# Designing a minibinder for a bacterial HIT domain-containing protein

The target is a bacterial HIT domain-containing protein.

Target sequence: MADEKKDQHEELGTIMRTRTAEQYQLMQETVRKGICPFCQPEGWKNPPIREGKYWILKFNDFPYKHHRHHLVLVFRKHGNENDVMPISPEAWAEFGEMFQWTITEFGMRGGGLAMRFGHPDFNASTIRHLHAHIQEPDLTGPAKATFAKDRGPEEEARRVARLASFEDQQGGNVK

Starting binder sequence: SIEEIKEELYLVFIQILNFFVEQGGDYEQMEIDEEGVTEEAMRELMSLFDRFYELAEELEEAEQ

Backbone model:
């Protein structure tokens, strides 16, 4: 009985994992079509705390478990899939000022700064709109940032094929 | 109608992200510890996936 329940749970989990991988791709395409959580400020649960020329600071609407503070710096420009790092020196300067302000304003004791950038195969982000996570753990459990994930054999084969195509388009050192 | 489809699609998008957060997972990578997820929760998530797909199809048709 316990083994049968575990087997049924594992079977359903396998289906969920397969469907989740498919959903991940669909959601990325939907974001490209303008259904992007960061492009629709009217829908934000947490309003902007500060608004700069290049960045908006806000509390994350989807804070991870085990965080005392979890904020995001949202780049104002949605971005371009062909531009790996669209942040100008001036935008970096504002980023630094806003990050330092955040640490001071919220009395952050420590934490991590994580920005997923570039092609989604390399950053595993569902939301391609450029943003940085400012994460202070609350020490009740692990506070994580991951940039790649295990996608199972079928999706991994698709990823490998896309990676090979990407390298062919780059032509090694020739364009 | 396109605006209504987009609004509903956005809401389902948000519901999916909240599911991963509520299960203690990483919503941006859509990862969770499956042993900690009940069968009812798994079916709820897949129902949200079905609804998302339906709305995405409706949006594509409406934009043509």

All structures and binding effects described here are computed predictions, not laboratory measurements.

## The binder's loop and flanking helices

E28Q+F49L is worth a look, because it is predicted to impair binding. E28, in the binder's loop, forms a salt bridge with target R116 and hydrogen bonds to target S125, H131 and H133. Neutral glutamine loses these, while the smaller leucine in the binder's helix 2 no longer reaches target R19. Either loss could matter, and the starting design remains the parent sequence.

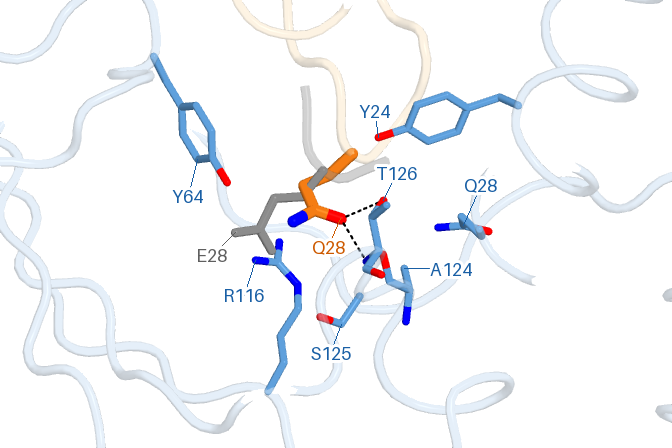
E28Q near target Y24, R116 and T126, with the old side chain gray, the new one orange and target residues blue. The close-ups each come from a single predicted structure, whose polar contacts are dashed; the text follows the consensus of the predictions, so the two can differ.

Next we evaluate M30S+E34K. This variant is predicted to bind more weakly than the parent sequence, and the model cannot place it reliably. In the parent's loop, M30 lies against target T20, Q23, Y24 and M27, and E34 pairs with target R17. Serine would probably leave a gap, and lysine would face a like charge.

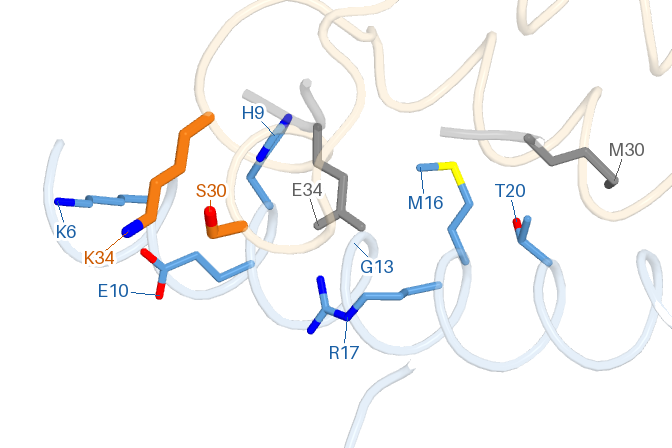
M30S+E34K, laid onto the parent's pose, near target M16, R17 and T20.

So, Y10H+E31D versus the parent sequence: the variant is predicted to bind far more weakly. Binder Y10, in helix 1, touches target Q40 and hydrogen-bonds to the backbone of target G43, while binder E31 only grazes target K149 and D150. With no dependable structure for the variant, the contacts cannot tell us why such modest changes cost so much.

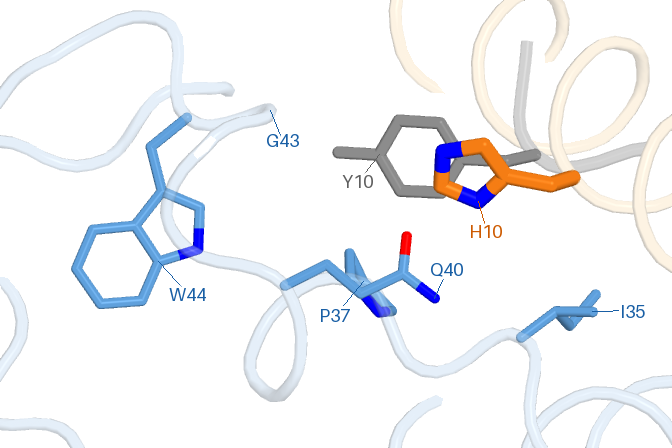
Y10H beside target I35, P37, Q40 and G43.

Predicted binding, given Q29T+E63D, rises. Threonine in the binder's loop gives up glutamine's contacts with target R116 and T146 but stays against target A124 and keeps the backbone hydrogen bond to target K149. Nearby, binder Y27 gains a hydrogen bond to target N60. The short, branched threonine may help the loop settle, although binder position 63, which makes no lasting contact, could act indirectly. Both mutations enter the parent sequence.

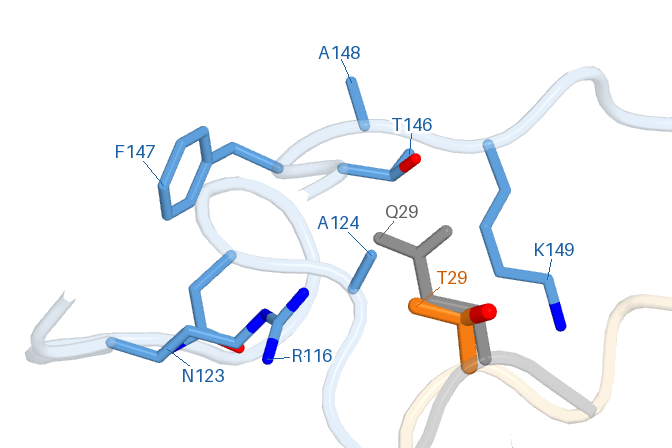
Q29T among target R116, A124, T146 and K149.

## The loop and helix 2, with neighbors on helix 1

The predicted outcome of E31K+E39Y is a large loss of binding, with no trustworthy pose. Binder E31 now rests against target K149, which could repel a lysine. Binder E39, in helix 2, lies on target H9 and L12 and hydrogen-bonds to the H9 backbone, an arrangement that a bulky ring may disturb.

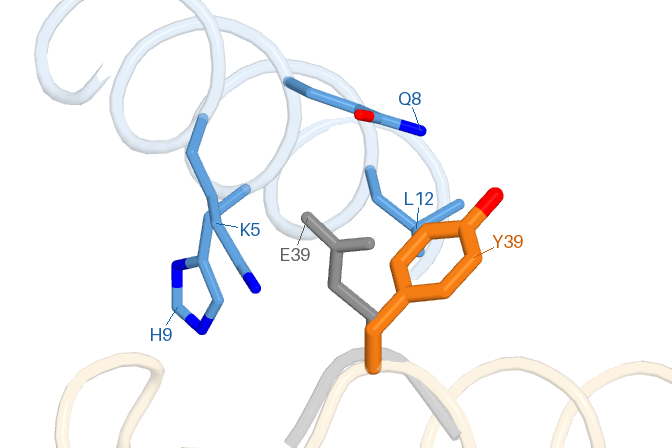
E39Y, laid onto the parent's pose, near target K5, Q8, H9 and L12.

E31G+M46L is expected to weaken binding sharply, again leaving the binder's position uncertain. Binder M46 fits among target L12, I15, M16 and R19, where branched leucine may sit less well than flexible methionine. Glycine may also loosen the loop. Every variant at binder E31 has fared badly, which suggests a role beyond its light contact, though none changes it alone.

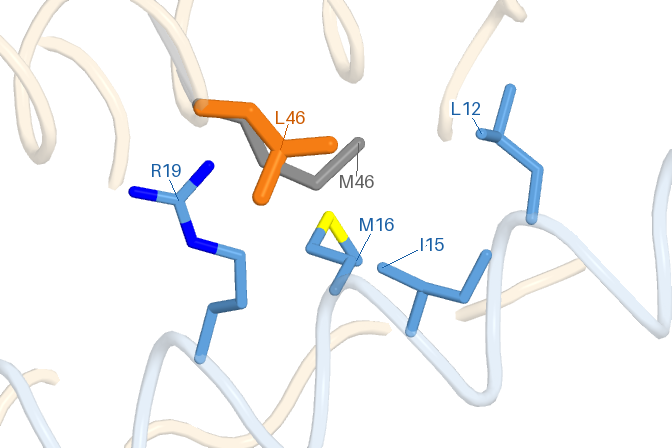
M46L, laid onto the parent's pose, beside target L12, I15, M16 and R19.

V21M+E28K deserves a look, because it is predicted to impair binding severely. No reliable complex emerges. Lysine would put a positive charge where binder E28 pairs with target R116, a likely source of repulsion. Methionine also lengthens the side chain that touches target F62 from helix 1, so the causes cannot be separated.

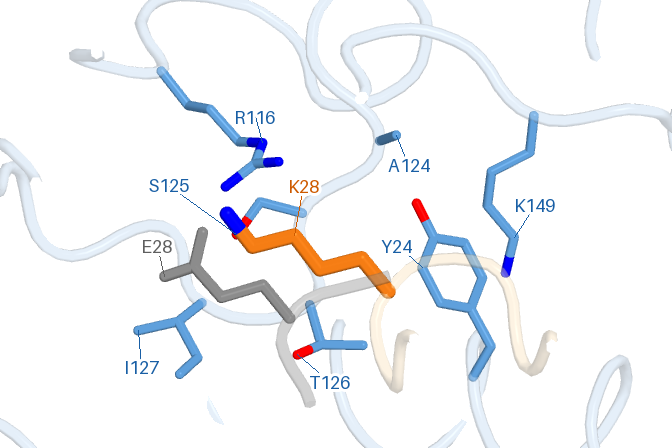
E28K, laid onto the parent's pose, near target R116, S125 and T126.

We evaluate L9N+E28Q, and this binder is predicted to bind much more weakly than the parent sequence. Glutamine hydrogen-bonds to target S125 and H133 and keeps the backbone links to target T126, but loses the R116 salt bridge and the bond to target H131. Polar asparagine in helix 1 still touches target I35 but loses leucine's contact with target T30. The salt bridge disappears in both E28Q variants, suggesting that the charge itself matters.

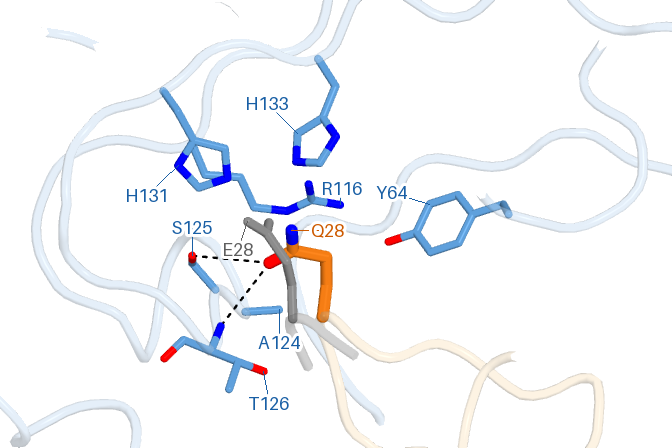
E28Q among target R116, S125, T126, H131 and H133.

So, E34V+E39V against the parent sequence: the variant is expected to bind far more weakly, and its placement is unresolved. Valine can neither replace binder E34's salt bridge to target R17 nor offer a side-chain hydrogen bond in place of binder E39. These glutamates seem to supply reach and polarity that a small hydrophobic group lacks.

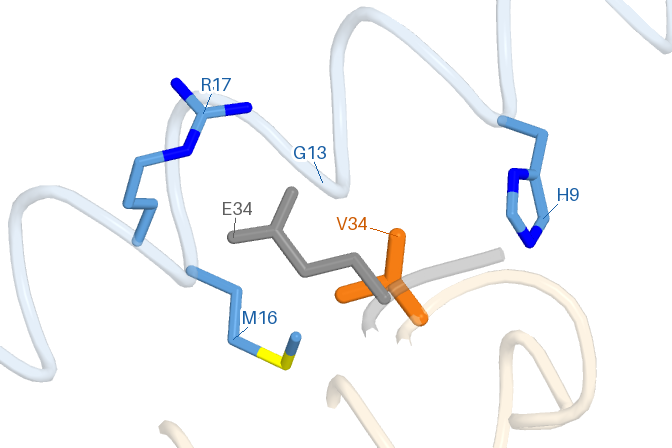
E34V, laid onto the parent's pose, near target G13, M16 and R17.

## Helix faces around target M16, M27 and I35

Modelled binding, given Y10E+F13Q, drops steeply, and the binder adopts another pose. Binder F13 had covered a nonpolar patch of target M27, V31 and P37; glutamine instead touches target L26 and hydrogen-bonds to target T30. Binder Y10 only brushed the target loop around I35, and glutamate finds no steady partner. Polar replacements probably suit this greasy surface poorly.

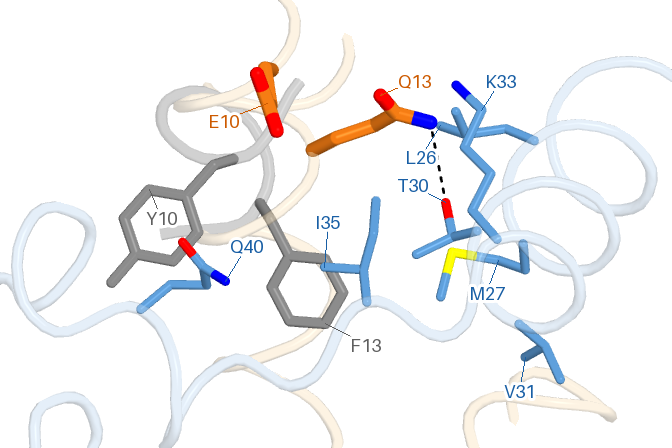
F13Q+Y10E near target L26, M27, T30, V31 and I35.

The computed outcome of K6R+L45Y is improved binding. Arginine in helix 1 retains lysine's contact with target I35 and adds a hydrogen bond to the backbone of target K33. Tyrosine in helix 2 keeps leucine's contact with target M16 and extends to target R19. Binder L17 also picks up target P37, though a few contacts elsewhere fade. Each larger side chain may contribute by adding to an existing interaction, and both join the parent sequence.

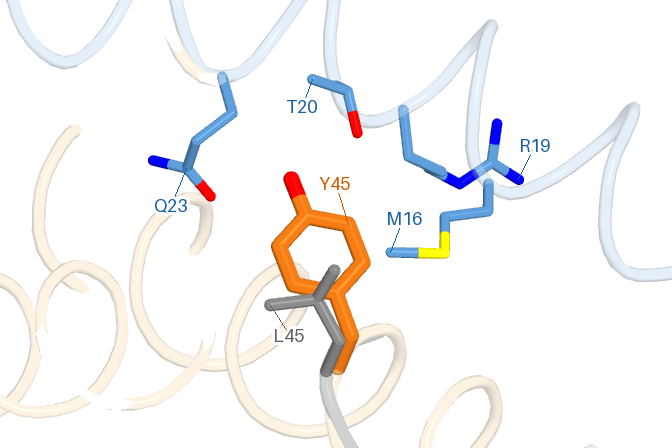
L45Y beside target M16, R19, T20 and Q23.

L9M+L17M is expected to weaken binding greatly. Binder M9 keeps target I35 but loses target T30, as asparagine did, while binder M17 touches the same target P37 and F62 as leucine. Binder I14 also slips off target P37. These small shifts hardly explain so large an effect; leucine's shape may matter as well as its hydrophobicity.

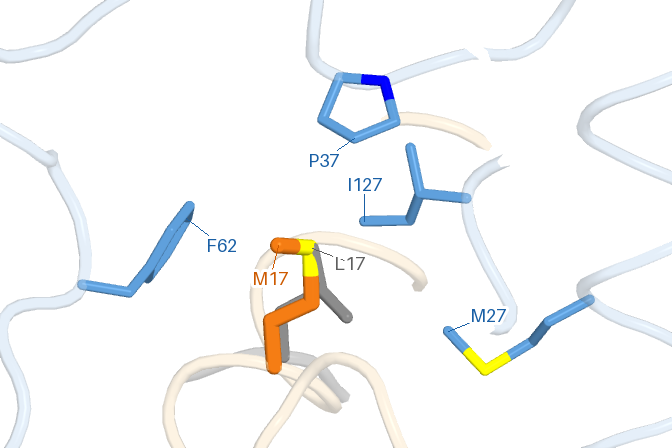
L17M among target M27, P37, F62 and I127.

R6L+Y10L merits a look, because it is predicted to impair binding heavily. The pose changes, and neither leucine holds a stable contact. Lost are binder R6's hydrogen bond to target K33, Y10's contact with target Q40, and the packing of both on target I35. Hydrophobicity alone appears insufficient at this end of helix 1.

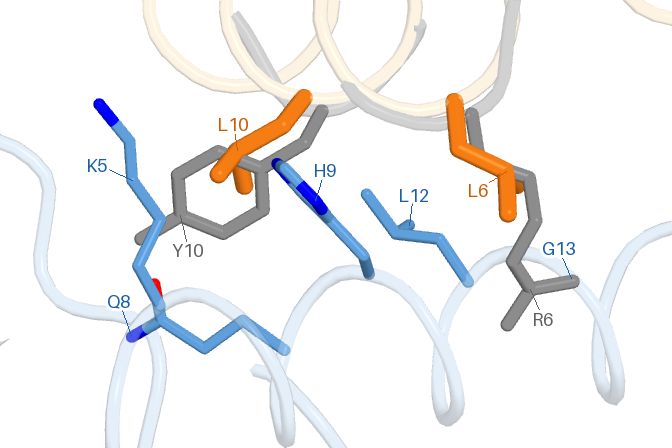
Y10L+R6L, with the old binder laid onto the new pose, near target K5, Q8, H9 and L12.

Now we evaluate Y10F+F49Y. This binder is predicted to bind about as strongly as the parent sequence, which is retained. Binder F10 keeps target I35 and Q40 and adds P37, which binder L17 loses. Binder Y49 preserves the packing on target R19, E22, Q23 and L26 and adds a hydrogen bond to E22. Unless the effects cancel, the rings seem to matter more than the hydroxyls.

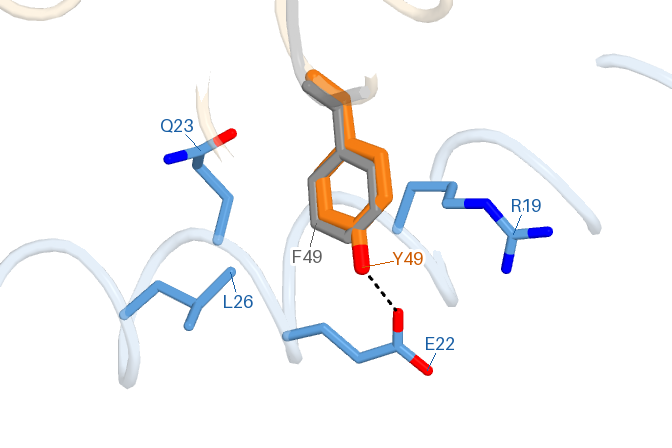
F49Y beside target R19, E22, Q23 and L26.

So, F13M+R43Y versus the parent sequence: the variant is predicted to bind more tightly. Binder M13 keeps target M27 and T30 and trades V31 and P37 for I35 and C36, perhaps because a flexible nonpolar chain follows this surface well. In helix 2, tyrosine rests on target L12, which arginine had only skimmed. Either could drive the gain, and both are carried into the parent sequence.

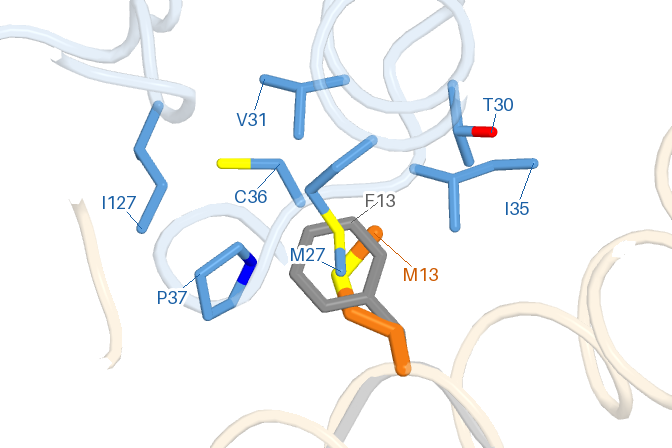
F13M among target M27, T30, I35, C36 and P37.

## Loop positions and the C-terminal part of helix 2

Predicted binding, given T29E+F49Y, drops. Binder E29 adds packing on target T146 and K149, and binder Y49 again hydrogen-bonds to target E22. However, binder Y27 loses packing on target N60, and binder E28 on target S125 and I127. Since F49Y was tolerated in another pairing, T29E is the likelier cause, perhaps by displacing its neighbors. New contacts do not guarantee a better fit.

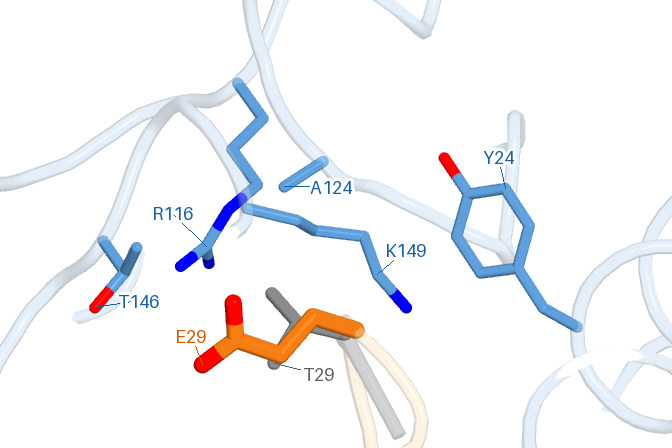
T29E near target R116, A124, T146 and K149.

The modelled outcome of F19L+Y27F is a major loss of binding, without a credible pose. Binder Y27 sits among target F62, Y64 and I127 and hydrogen-bonds to target N60, so removing its hydroxyl may be costly. But binder F19, in helix 1, touches target M16, and shrinking it could matter too.

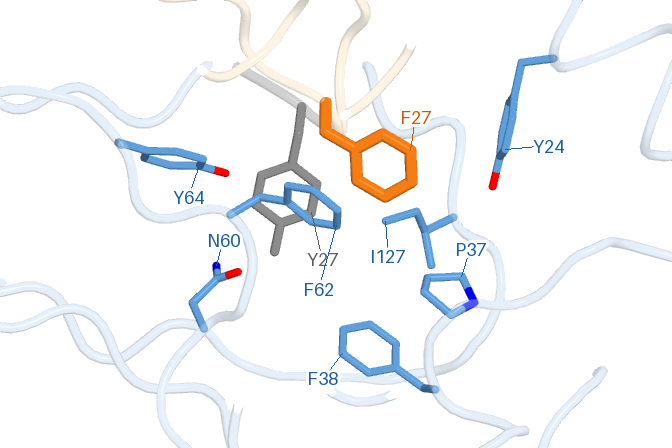
Y27F among target N60, F62, Y64 and I127.

G25L+F52Q is expected to weaken binding substantially. Binder F52 spans target Q23, L26, M27 and T30. Glutamine hydrogen-bonds to Q23 and T30 but packs only on L26, probably a poor exchange for an aromatic ring. Binder G25 scarcely met target Y64, and leucine gains no steady contact and may strain the loop. Binder I14 and N18 also leave target F62.

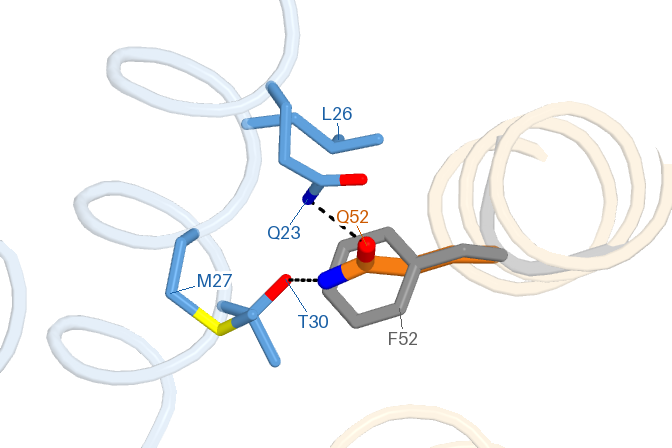
F52Q beside target Q23, L26, M27 and T30.

E28P+E60D is worth a look, because it is predicted to impair binding drastically. Proline has neither a charge nor a backbone NH, and it only brushes target Y24 and T126. Binder E28's links to target R116, S125, T126, H131 and H133 vanish. Binder E60 was only marginally near target K33, and aspartate makes no steady contact, so E28P is the more plausible cause.

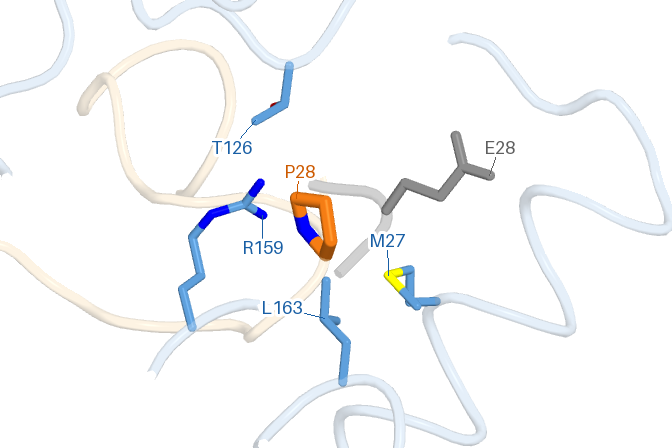
E28P, with the old binder laid onto the new pose, near target M27 and T126.

## What the predictions favor

The best design carries K6R+F13M+Q29T+R43Y+L45Y+E63D. It has a confidently modelled interface and is predicted to bind far better than the starting design.

Final binder sequence: SIEEIREELYLVMIQILNFFVEQGGDYETMEIDEEGVTEEAMYEYMSLFDRFYELAEELEEADQ

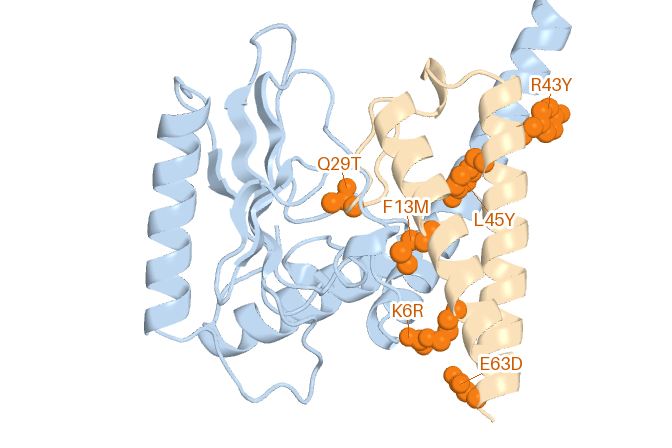
The whole final complex, with the target pale blue, the binder pale orange and side chains that differ from the start as orange spheres.

Because every variant pairs mutations, preferences at single positions are inferences. In the binder's loop, the predictions favor glutamate at 28 for target R116, H131 and H133, with its backbone free to pair with target T126. Around it they favor Y27 for target N60, compact T29 and nonpolar M30, along with E31 near target K149 and E34 opposite target R17.

On the binder's helix 1, they favor R6 for the target K33 backbone, leucines at 9 and 17, tyrosine or phenylalanine at 10, and methionine at 13, together covering target M27, T30, I35, P37 and F62. On helix 2, they favor E39 at target H9, then Y43, Y45 and M46 along target L12 to R19, and aromatic rings at 49 and 52 over target Q23 and L26.

The predictions argue against neutralizing or reversing the loop's acidic charges, putting polar side chains at binder positions 9, 13 or 52, and assuming that similar hydrophobic residues are interchangeable.